Student: A tryptophan stands at one end of this largely helical site on the target, an MbcA/ParS/Xre antitoxin family protein from an unclassified Bosea. How does the 73-residue minibinder meet it?

The target sequence is: MEKPPEERVRVSAPGLRTFLNIADRWELSSADRLALLQCDARQYGEWSTAARSNGPVVLETPVLLRISALLGVFKDAQQLYGSPQKERDWLRSTNMAAPYQGRAPIDLLRGTLDDQLAVRGEVAAIRWGGGVAPNAIDKNFTK

The starting binder is: DDDFFDFDFDDDDGKQGGSLGKLHEYILSVLKKYLKKELKKLDKDSEEYKKAKKQLKQVKKIKSYDDIKELLQ

Structure prediction before any mutation:
């Protein structure tokens, strides 16, 4: 059975538009946007133009995975920090928690999908565990 | 915000059931279905199979963070 291109098309444009809104809110540079999606400037430009004109956008699996990870990070960060400025401050501040090890969250988000998932887990752990779970998103670290 | 996009972060509460949460869940569902079909078609010794299998594992990991209710006891 063929892949369901209709479903992929249906999520690609909204997913990209949501990414673009988060990127604007977080004031991400062009370079950061490319790194977060692991794409080149040509792809990004084509996707952005199509999304803004309600044209068709078809994102490949790796890009959709990164968008999904970022959506999760944003959901928890938005709740934790309460304003766009505080989100931007968190994103760029060096953090001694285990996944960051003195780097800023944006440094991990630029990396591999696994790095992005480490950020995803850390914000979840802070949101639900009170900020004491340095290596994972659950209570194992508090023991 | 002056963008033409439908999603407005001020209207979304950031919970799993909001507009952002529904989009997030739908993307994961689409990827999971696609990757399961690809794994059935692909040669188990191919690099494409290994990549798809890793990607499916990553989908499941993203979903696991969405289900962290068990962190609250």
């Amino acid at each position: 059975m063929e892949k369901p291109p209709e479903e992929r098309v249906r999520v690609s444009a909204p997913g990209l538009r949501t990414f673009l809104n988060i990127a604007d809110r977080w004031e991400l540079s062009s370079a950061d946007r490319l790194a977060l999606l692991q794409c080149d400037a040509r792809q990004y430009g084509e996707w952005s133009t199509a999304a803004r004109s309600n044209g068709p956008v078809v994102l490949e699996t790796p890009v959709l995975l990164r968008i999904s990870a970022l959506l999760g990070v944003f959901k928890d960060a938005q709740q934790l920090y309460g304003s766009p400025q505080k989100e931007r401050d968190w994103l760029r501040s060096t953090n001694m928690a285990a996944p960051y090890q003195g780097r800023a969250p944006i440094d991990l988000l630029r990396g591999t999908l696994d790095d992005q998932l480490a950020v995803r887990g850390e914000v979840a752990a802070i949101r639900w565990g009170g900020g004491v779970a340095p290596n994972a998103i659950d209570k194992n670290f508090t023991k | 915000d002056d963008d033409f996009f439908d999603f407005d972060f001020d209207d979304d509460d950031g919970k799993q059931g909001g507009s952002l949460g529904k989009l997030h869940e739908y993307i994961l569902s689409v990827l999971k279905k696609y990757l399961k079909k690809e794994l059935k078609k692909l040669d188990k010794d191919s690099e494409e199979y290994k990549k798809a299998k890793k990607q499916l594992k990553q989908v499941k990991k993203i979903k696991s963070y969405d289900d962290i209710k068990e962190l609250l006891q």

Tutor: The structures and effects on binding are all computed estimates, not measured results. The binder's first helix lays Leu20, Leu23, Ile27 and Leu31 across a nonpolar patch including target Val11, Leu64 and Leu71. Its second helix runs past target Leu117 to that tryptophan, Trp128, and its N-terminal loop reaches target Phe74.

Student: Predict how mutating the binder's phenylalanine 9 to leucine and leucine 72 to valine affects complex formation.

Tutor: It is predicted to be about unaffected. In the loop, Phe9 lies against target Thr18, Asn21, Ile22 and Phe74, while leucine keeps only Asn21. In the second helix, valine still meets target Trp128. The ring's wider reach seems dispensable, but with no gain, the starting binder remains the working design.

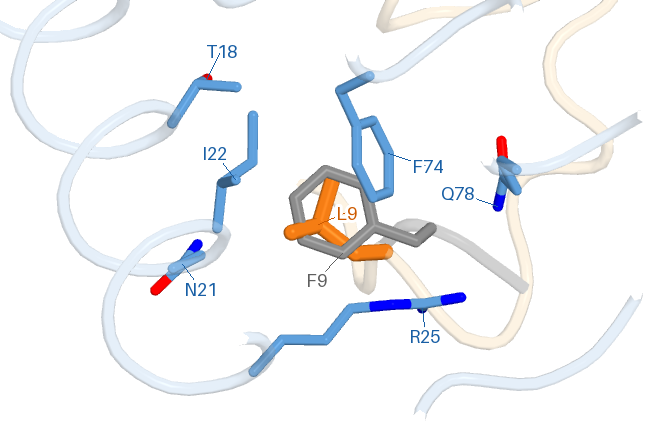
Phenylalanine 9 to leucine near target Asn21, Ile22 and Phe74, with the old side chain gray, the new one orange and target residues blue. In every panel, a dashed line is a polar contact in that particular model; only those that persist from model to model count as bonds in the text.

Student: Give a verdict on phenylalanine 7 to threonine with aspartate 13 to tyrosine: tighter, looser or the same?

Tutor: About the same, as modelled. Loop position 7 loses its backbone hydrogen bond to target Asn21. Tyr13 reaches target Phe74 where aspartate had no steady partner, and binder Phe5 finds target Pro14. These changes may offset one another, and neither mutation is kept.

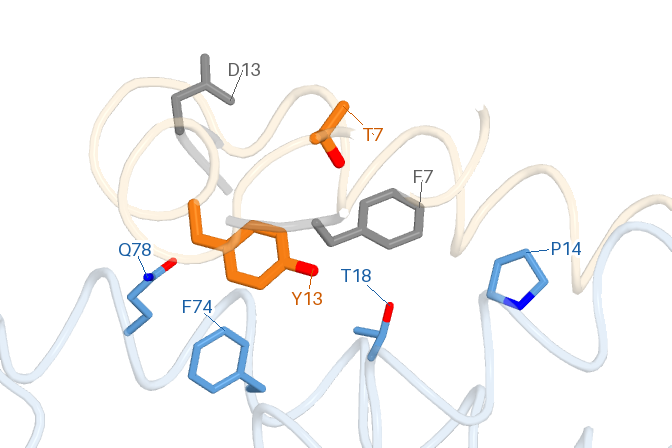
Aspartate 13 to tyrosine and phenylalanine 7 to threonine, with target Pro14, Thr18 and Phe74.

Student: Suppose leucine 31 to serine and valine 59 to isoleucine are introduced. What happens to binding?

Tutor: It is expected to weaken, so both are dropped. Leu31 in the first helix nestles among target Thr61, Leu64 and Leu65, which small, polar serine only grazes. Ile59 in the second helix meets target Leu65 more fully than valine, but the pose shifts, and binder Phe9 and Ile62 lose contacts. Uncovering the target's leucines is a plausible cause.

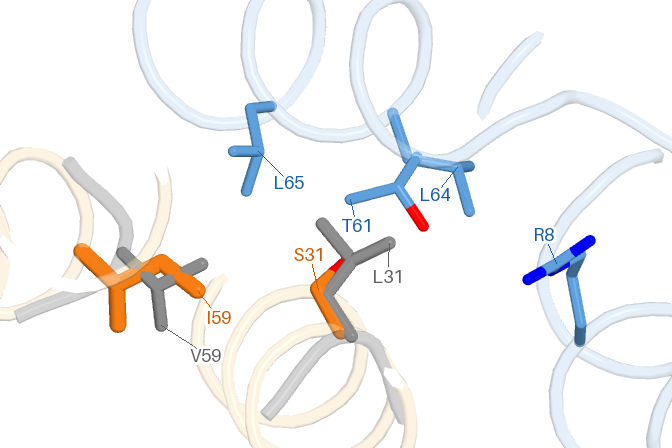
Leucine 31 to serine and valine 59 to isoleucine, with target Thr61, Leu64 and Leu65.

Student: In the model, do aspartate 3 to glutamate and phenylalanine 5 to leucine tighten or loosen the complex?

Tutor: Neither; the modelled complex is about as tight. Glu3 gains a glancing touch on target Arg10, while position 5 loses one on target Arg17. Both loop positions look peripheral here, and the working design stands.

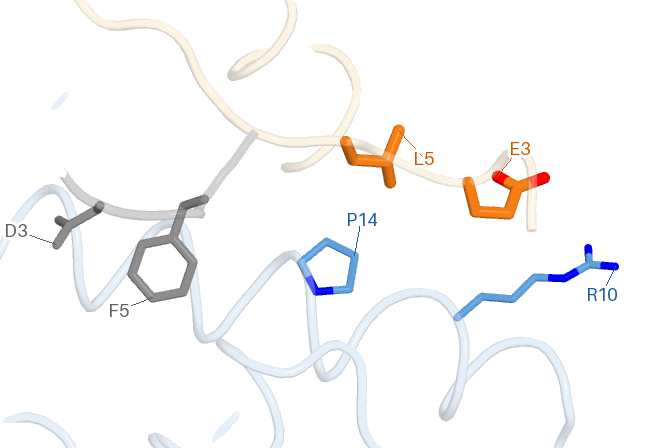
Phenylalanine 5 to leucine and aspartate 3 to glutamate near target Arg10 and Pro14, with the old binder overlaid on the new pose.

Student: What happens to binding with phenylalanine 5 to aspartate and isoleucine 27 to histidine?

Tutor: Predicted binding decreases sharply, and neither is kept. Asp5 has no lasting contact. In the first helix, Ile27 rests on target Val11 and Leu64; histidine also reaches target Ser68 and Leu71. New contacts form elsewhere, but binder Leu20, Leu31 and Lys33 lose target Leu71, Thr61 and Glu7, respectively. A polar ring probably suits this greasy patch poorly, though its effect is not isolated.

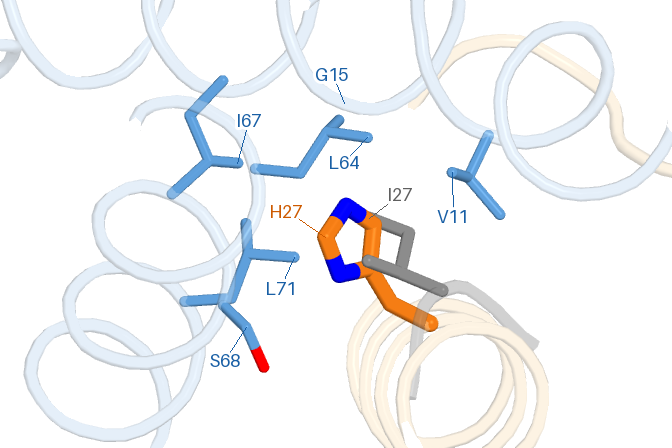
Isoleucine 27 to histidine among target Val11, Leu64, Ser68 and Leu71.

Student: What is the prediction for lysine 41 to tryptophan with leucine 72 to tyrosine?

Tutor: Complex formation is predicted to be essentially unaffected. Position 41, in the first helix, has no steady target partner either way. Tyr72 keeps target Trp128 and adds Gly129, but the extra aromatic surface brings no evident benefit. Both are left behind.

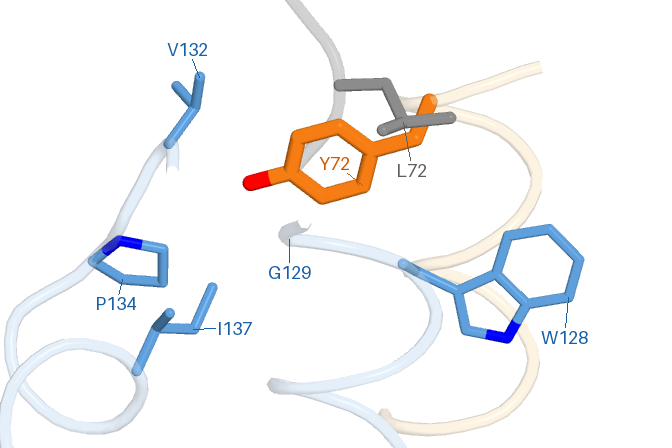
Leucine 72 to tyrosine beside target Trp128 and Gly129.

Student: Tighter, looser or the same for leucine 31 to tryptophan and tyrosine 65 to leucine?

Tutor: Far looser, by prediction, so both are discarded. Leu31 ordinarily fits against target Thr61, Leu64 and Leu65, and Tyr65 in the second helix covers target Arg120 and Gly121. The mutant cannot be placed reliably, so no new contacts explain the result. Tryptophan may be too bulky, or tyrosine's flat ring may be missed over the glycine.

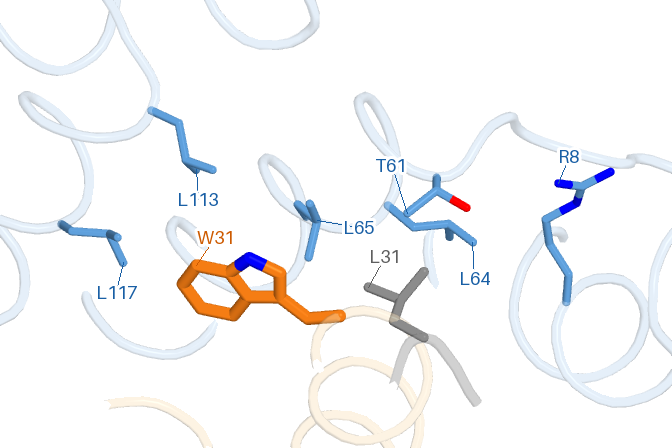
Leucine 31 to tryptophan with target Thr61, Leu64 and Leu65.

Student: Suppose the binder carries phenylalanine 9 to tyrosine and leucine 23 to lysine. How would it bind?

Tutor: It is expected to bind much more weakly, and the working design stays. Leu23 in the first helix sits against target Pro14 and Leu71, whereas lysine merely brushes Pro14. Tyr9 loses its hold on the target, and binder Lys33 loses its salt bridge. Since position 9 tolerates losing contacts as leucine, I suspect the charge on a nonpolar patch, without excluding tyrosine.

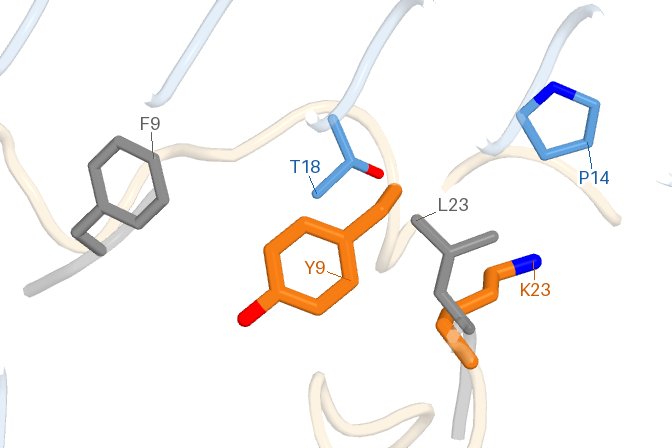
Phenylalanine 9 to tyrosine and leucine 23 to lysine near target Pro14 and Thr18, with the old binder overlaid on the new pose.

Student: Do the binder mutations leucine 71 to alanine and leucine 72 to alanine tighten or loosen the complex?

Tutor: They greatly loosen the modelled complex and are dropped. Ala72 still touches target Trp128, and binder position 71 has no steady target contact before or after, so local contacts explain little. The pose shifts, and binder Ile62 leaves target Ala69. Perhaps trimming both leucines removes support for the end of the second helix.

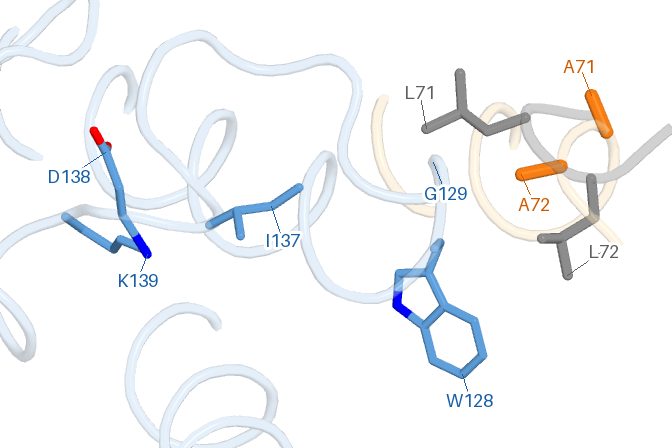
Leucine 71 to alanine and leucine 72 to alanine near target Trp128 and Gly129.

Student: With lysine 33 to arginine and isoleucine 62 to leucine, what happens to binding?

Tutor: Predicted binding increases, and this becomes the working design. Arg33 in the first helix preserves the salt bridge to target Glu7. Leu62 in the second keeps target Ala69 and Leu117 and adds Arg120. Binder Leu28 also meets target Ser68, and binder Asp66 pairs with target Lys75. Similar chemistry in new shapes may seat the helices better, but neither mutation can take sole credit.

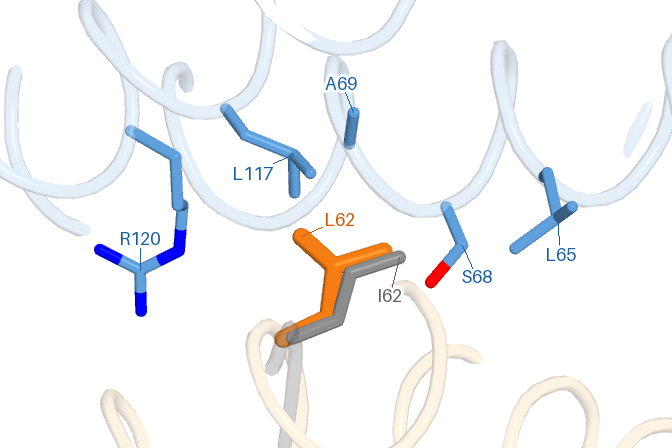
Isoleucine 62 to leucine among target Ala69, Leu117 and Arg120.

Student: Predict the effect of valine 30 to alanine and lysine 69 to aspartate.

Tutor: Complex formation is predicted to be disfavoured, so neither is kept. In the second helix, Lys69 lies near the like-charged target Arg127. Aspartate forms salt bridges with target Lys75 and Arg127, but approaches the negative Asp76. In the first helix, Ala30 keeps target Glu7 and adds Val11, while binder Arg33 loses its salt bridge and His24 a hydrogen bond to target Ser68. Repulsion and lost contacts may outweigh the new pairings.

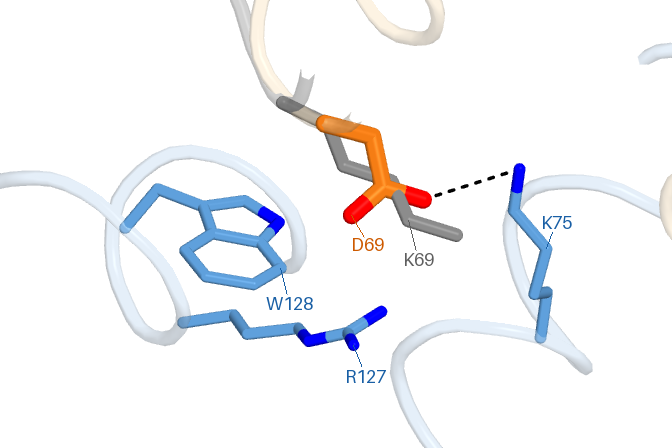
Lysine 69 to aspartate with target Lys75, Arg127 and Trp128.

Student: What is the verdict on histidine 24 to glutamine with lysine 69 to serine?

Tutor: Tighter, as computed, and both join the working design. In the first helix, Gln24 gives up histidine's hydrogen bonds to target Ser68 but stays against target Leu71. Ser69 leaves target Trp128, escapes the repulsion from Arg127, and hydrogen-bonds to Asp76 and Arg120. Binder Tyr65 and Leu72 gain backbone hydrogen bonds, and Glu70 replaces Asp66 in pairing with target Lys75. A neutral hydroxyl plausibly suits these mixed charges, though glutamine may contribute too.

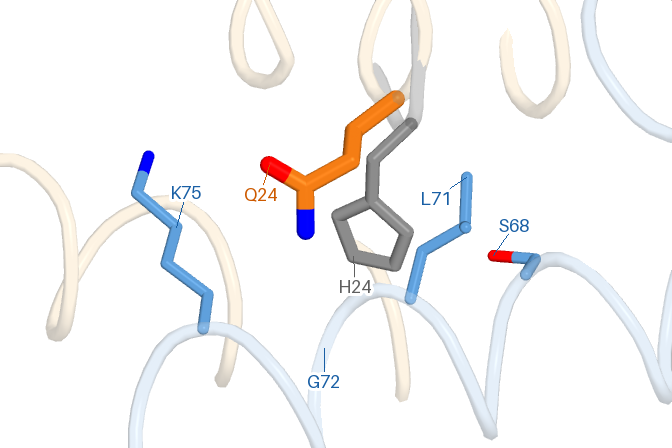
Histidine 24 to glutamine beside target Ser68 and Leu71.

Student: Suppose aspartate 13 to lysine and glycine 17 to serine are introduced. What follows?

Tutor: Little change in binding is expected. Neither loop position engages the target steadily before or after, which may be why even a charge reversal passes unnoticed. Neither is carried forward.

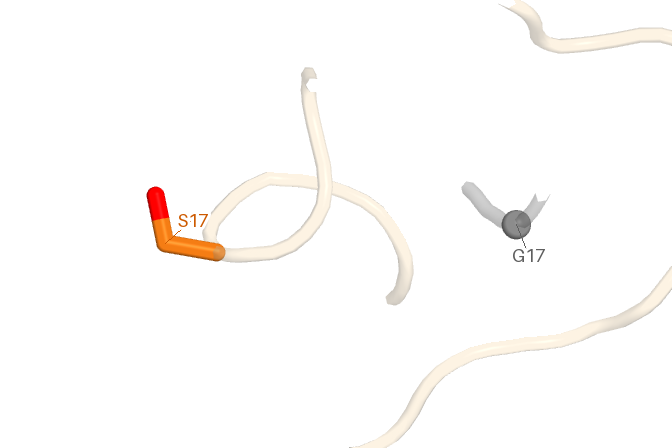
Glycine 17 to serine, with the old binder overlaid on the new pose and no target residue close enough to draw.

Student: Do phenylalanine 7 to leucine and tyrosine 34 to glutamate tighten or loosen the complex?

Tutor: Neither; modelled binding is about unchanged, and the working design stands. Position 7 loses a faint touch on target Thr18. In the first helix, Tyr34 only skims target Arg8 and Thr61, while glutamate lies against Pro5 and forms a salt bridge with Arg8. Binder Leu35 loses target Thr61, however, perhaps cancelling the gain.

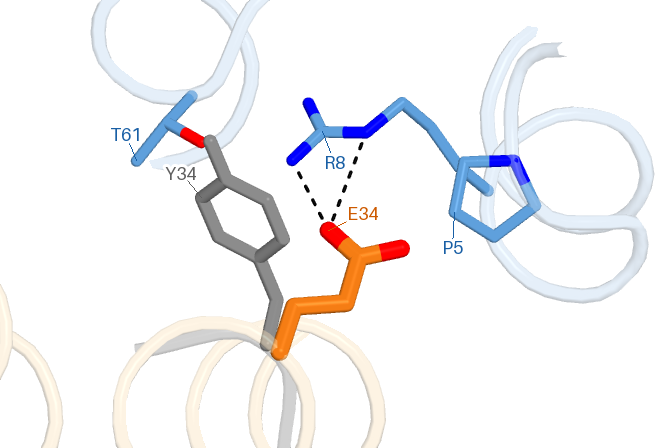
Tyrosine 34 to glutamate with target Pro5, Arg8 and Thr61.

Student: What happens with aspartate 6 to asparagine and leucine 72 to alanine?

Tutor: Predicted binding stays put, and neither is adopted. Loop position 6 remains without a steady partner. Ala72 loses the backbone hydrogen bond to target Arg127 but still touches it and Trp128. This suggests that the earlier double-alanine loss involves binder Leu71, alone or together with Leu72, although the surrounding design differs.

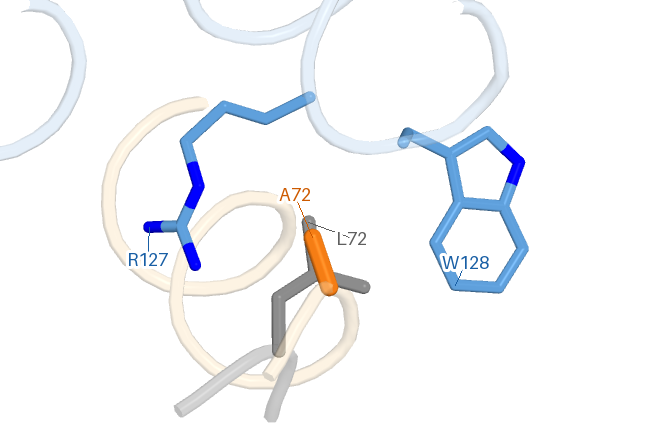
Leucine 72 to alanine beside target Arg127 and Trp128.

Student: Predict the outcome when valine 30 to alanine accompanies leucine 72 to alanine.

Tutor: Complex formation is predicted to be about unaffected, so the working design holds. Ala72 behaves as before. Ala30 keeps target Glu7 and Val11 and loses Arg8, which binder Tyr34 now covers. Binder Arg33 loses its salt bridge, and Gln58 and Lys61 lose contacts too. Tolerating all this points toward Asp69 as the likelier trouble in the earlier design containing Ala30.

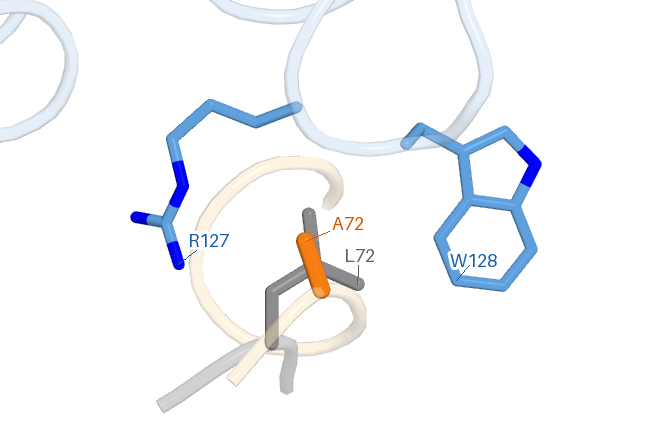
Leucine 72 to alanine in this design, with target Arg127 and Trp128.

Student: Tighter, looser or the same for phenylalanine 5 to asparagine and leucine 62 to threonine?

Tutor: About the same in the prediction, and neither is kept. Asn5 loses target Phe74, and the smaller Thr62 trades target Ala69 and Leu117 for Ser68. The loop rearranges, with binder Phe4 moving to target Pro14 and binder Phe9 to target Asn21 and Ile22. Its phenylalanines seem able to stand in for one another.

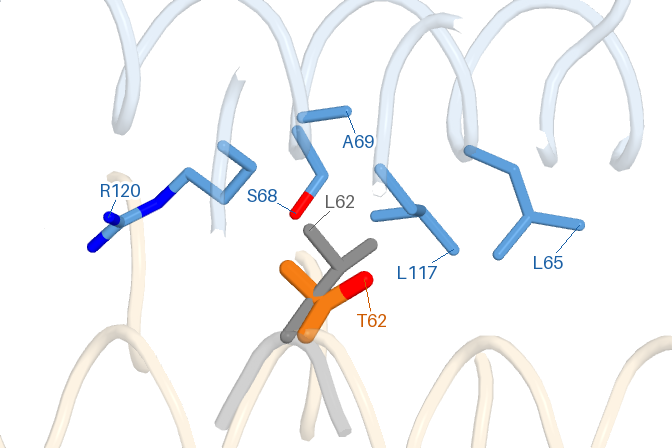
Leucine 62 to threonine among target Ser68, Ala69 and Leu117.

Student: Which design is best overall?

Tutor: The one combining histidine 24 to glutamine, lysine 33 to arginine, isoleucine 62 to leucine and lysine 69 to serine. It is predicted to bind far better than the start, with a confidently modelled interface.

Its sequence is: DDDFFDFDFDDDDGKQGGSLGKLQEYILSVLKRYLKKELKKLDKDSEEYKKAKKQLKQVKKLKSYDDISELLQ

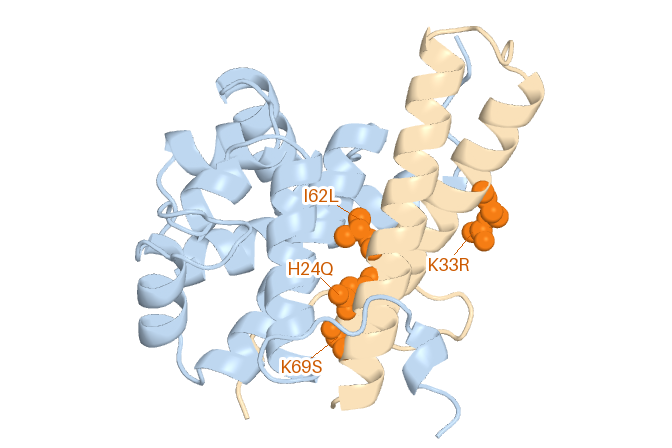
The whole final complex, with the target pale blue, the binder pale orange and side chains that differ from the start as orange spheres.

Student: What does this target want from a binder?

Tutor: The predictions favour aliphatic side chains at binder positions 23, 27 and 31, covering target Val11, Pro14, Leu64, Leu65 and Leu71. Designs with charged, polar or oversized replacements there fare worse, though each carries another mutation. Along the second helix, they favour keeping Tyr65 over target Arg120 and Gly121, nonpolar contact with target Trp128, and binder Leu71, possibly as internal support.

The favoured pairs are Arg33 with Leu62, and Gln24 with Ser69, although position 62 also tolerates threonine. Position 72 accepts several sizes, and much of the loop is forgiving. At position 69, the predictions favour a small, neutral hydrogen-bonding side chain and argue against aspartate, since the target offers Asp76 right beside its positive charges.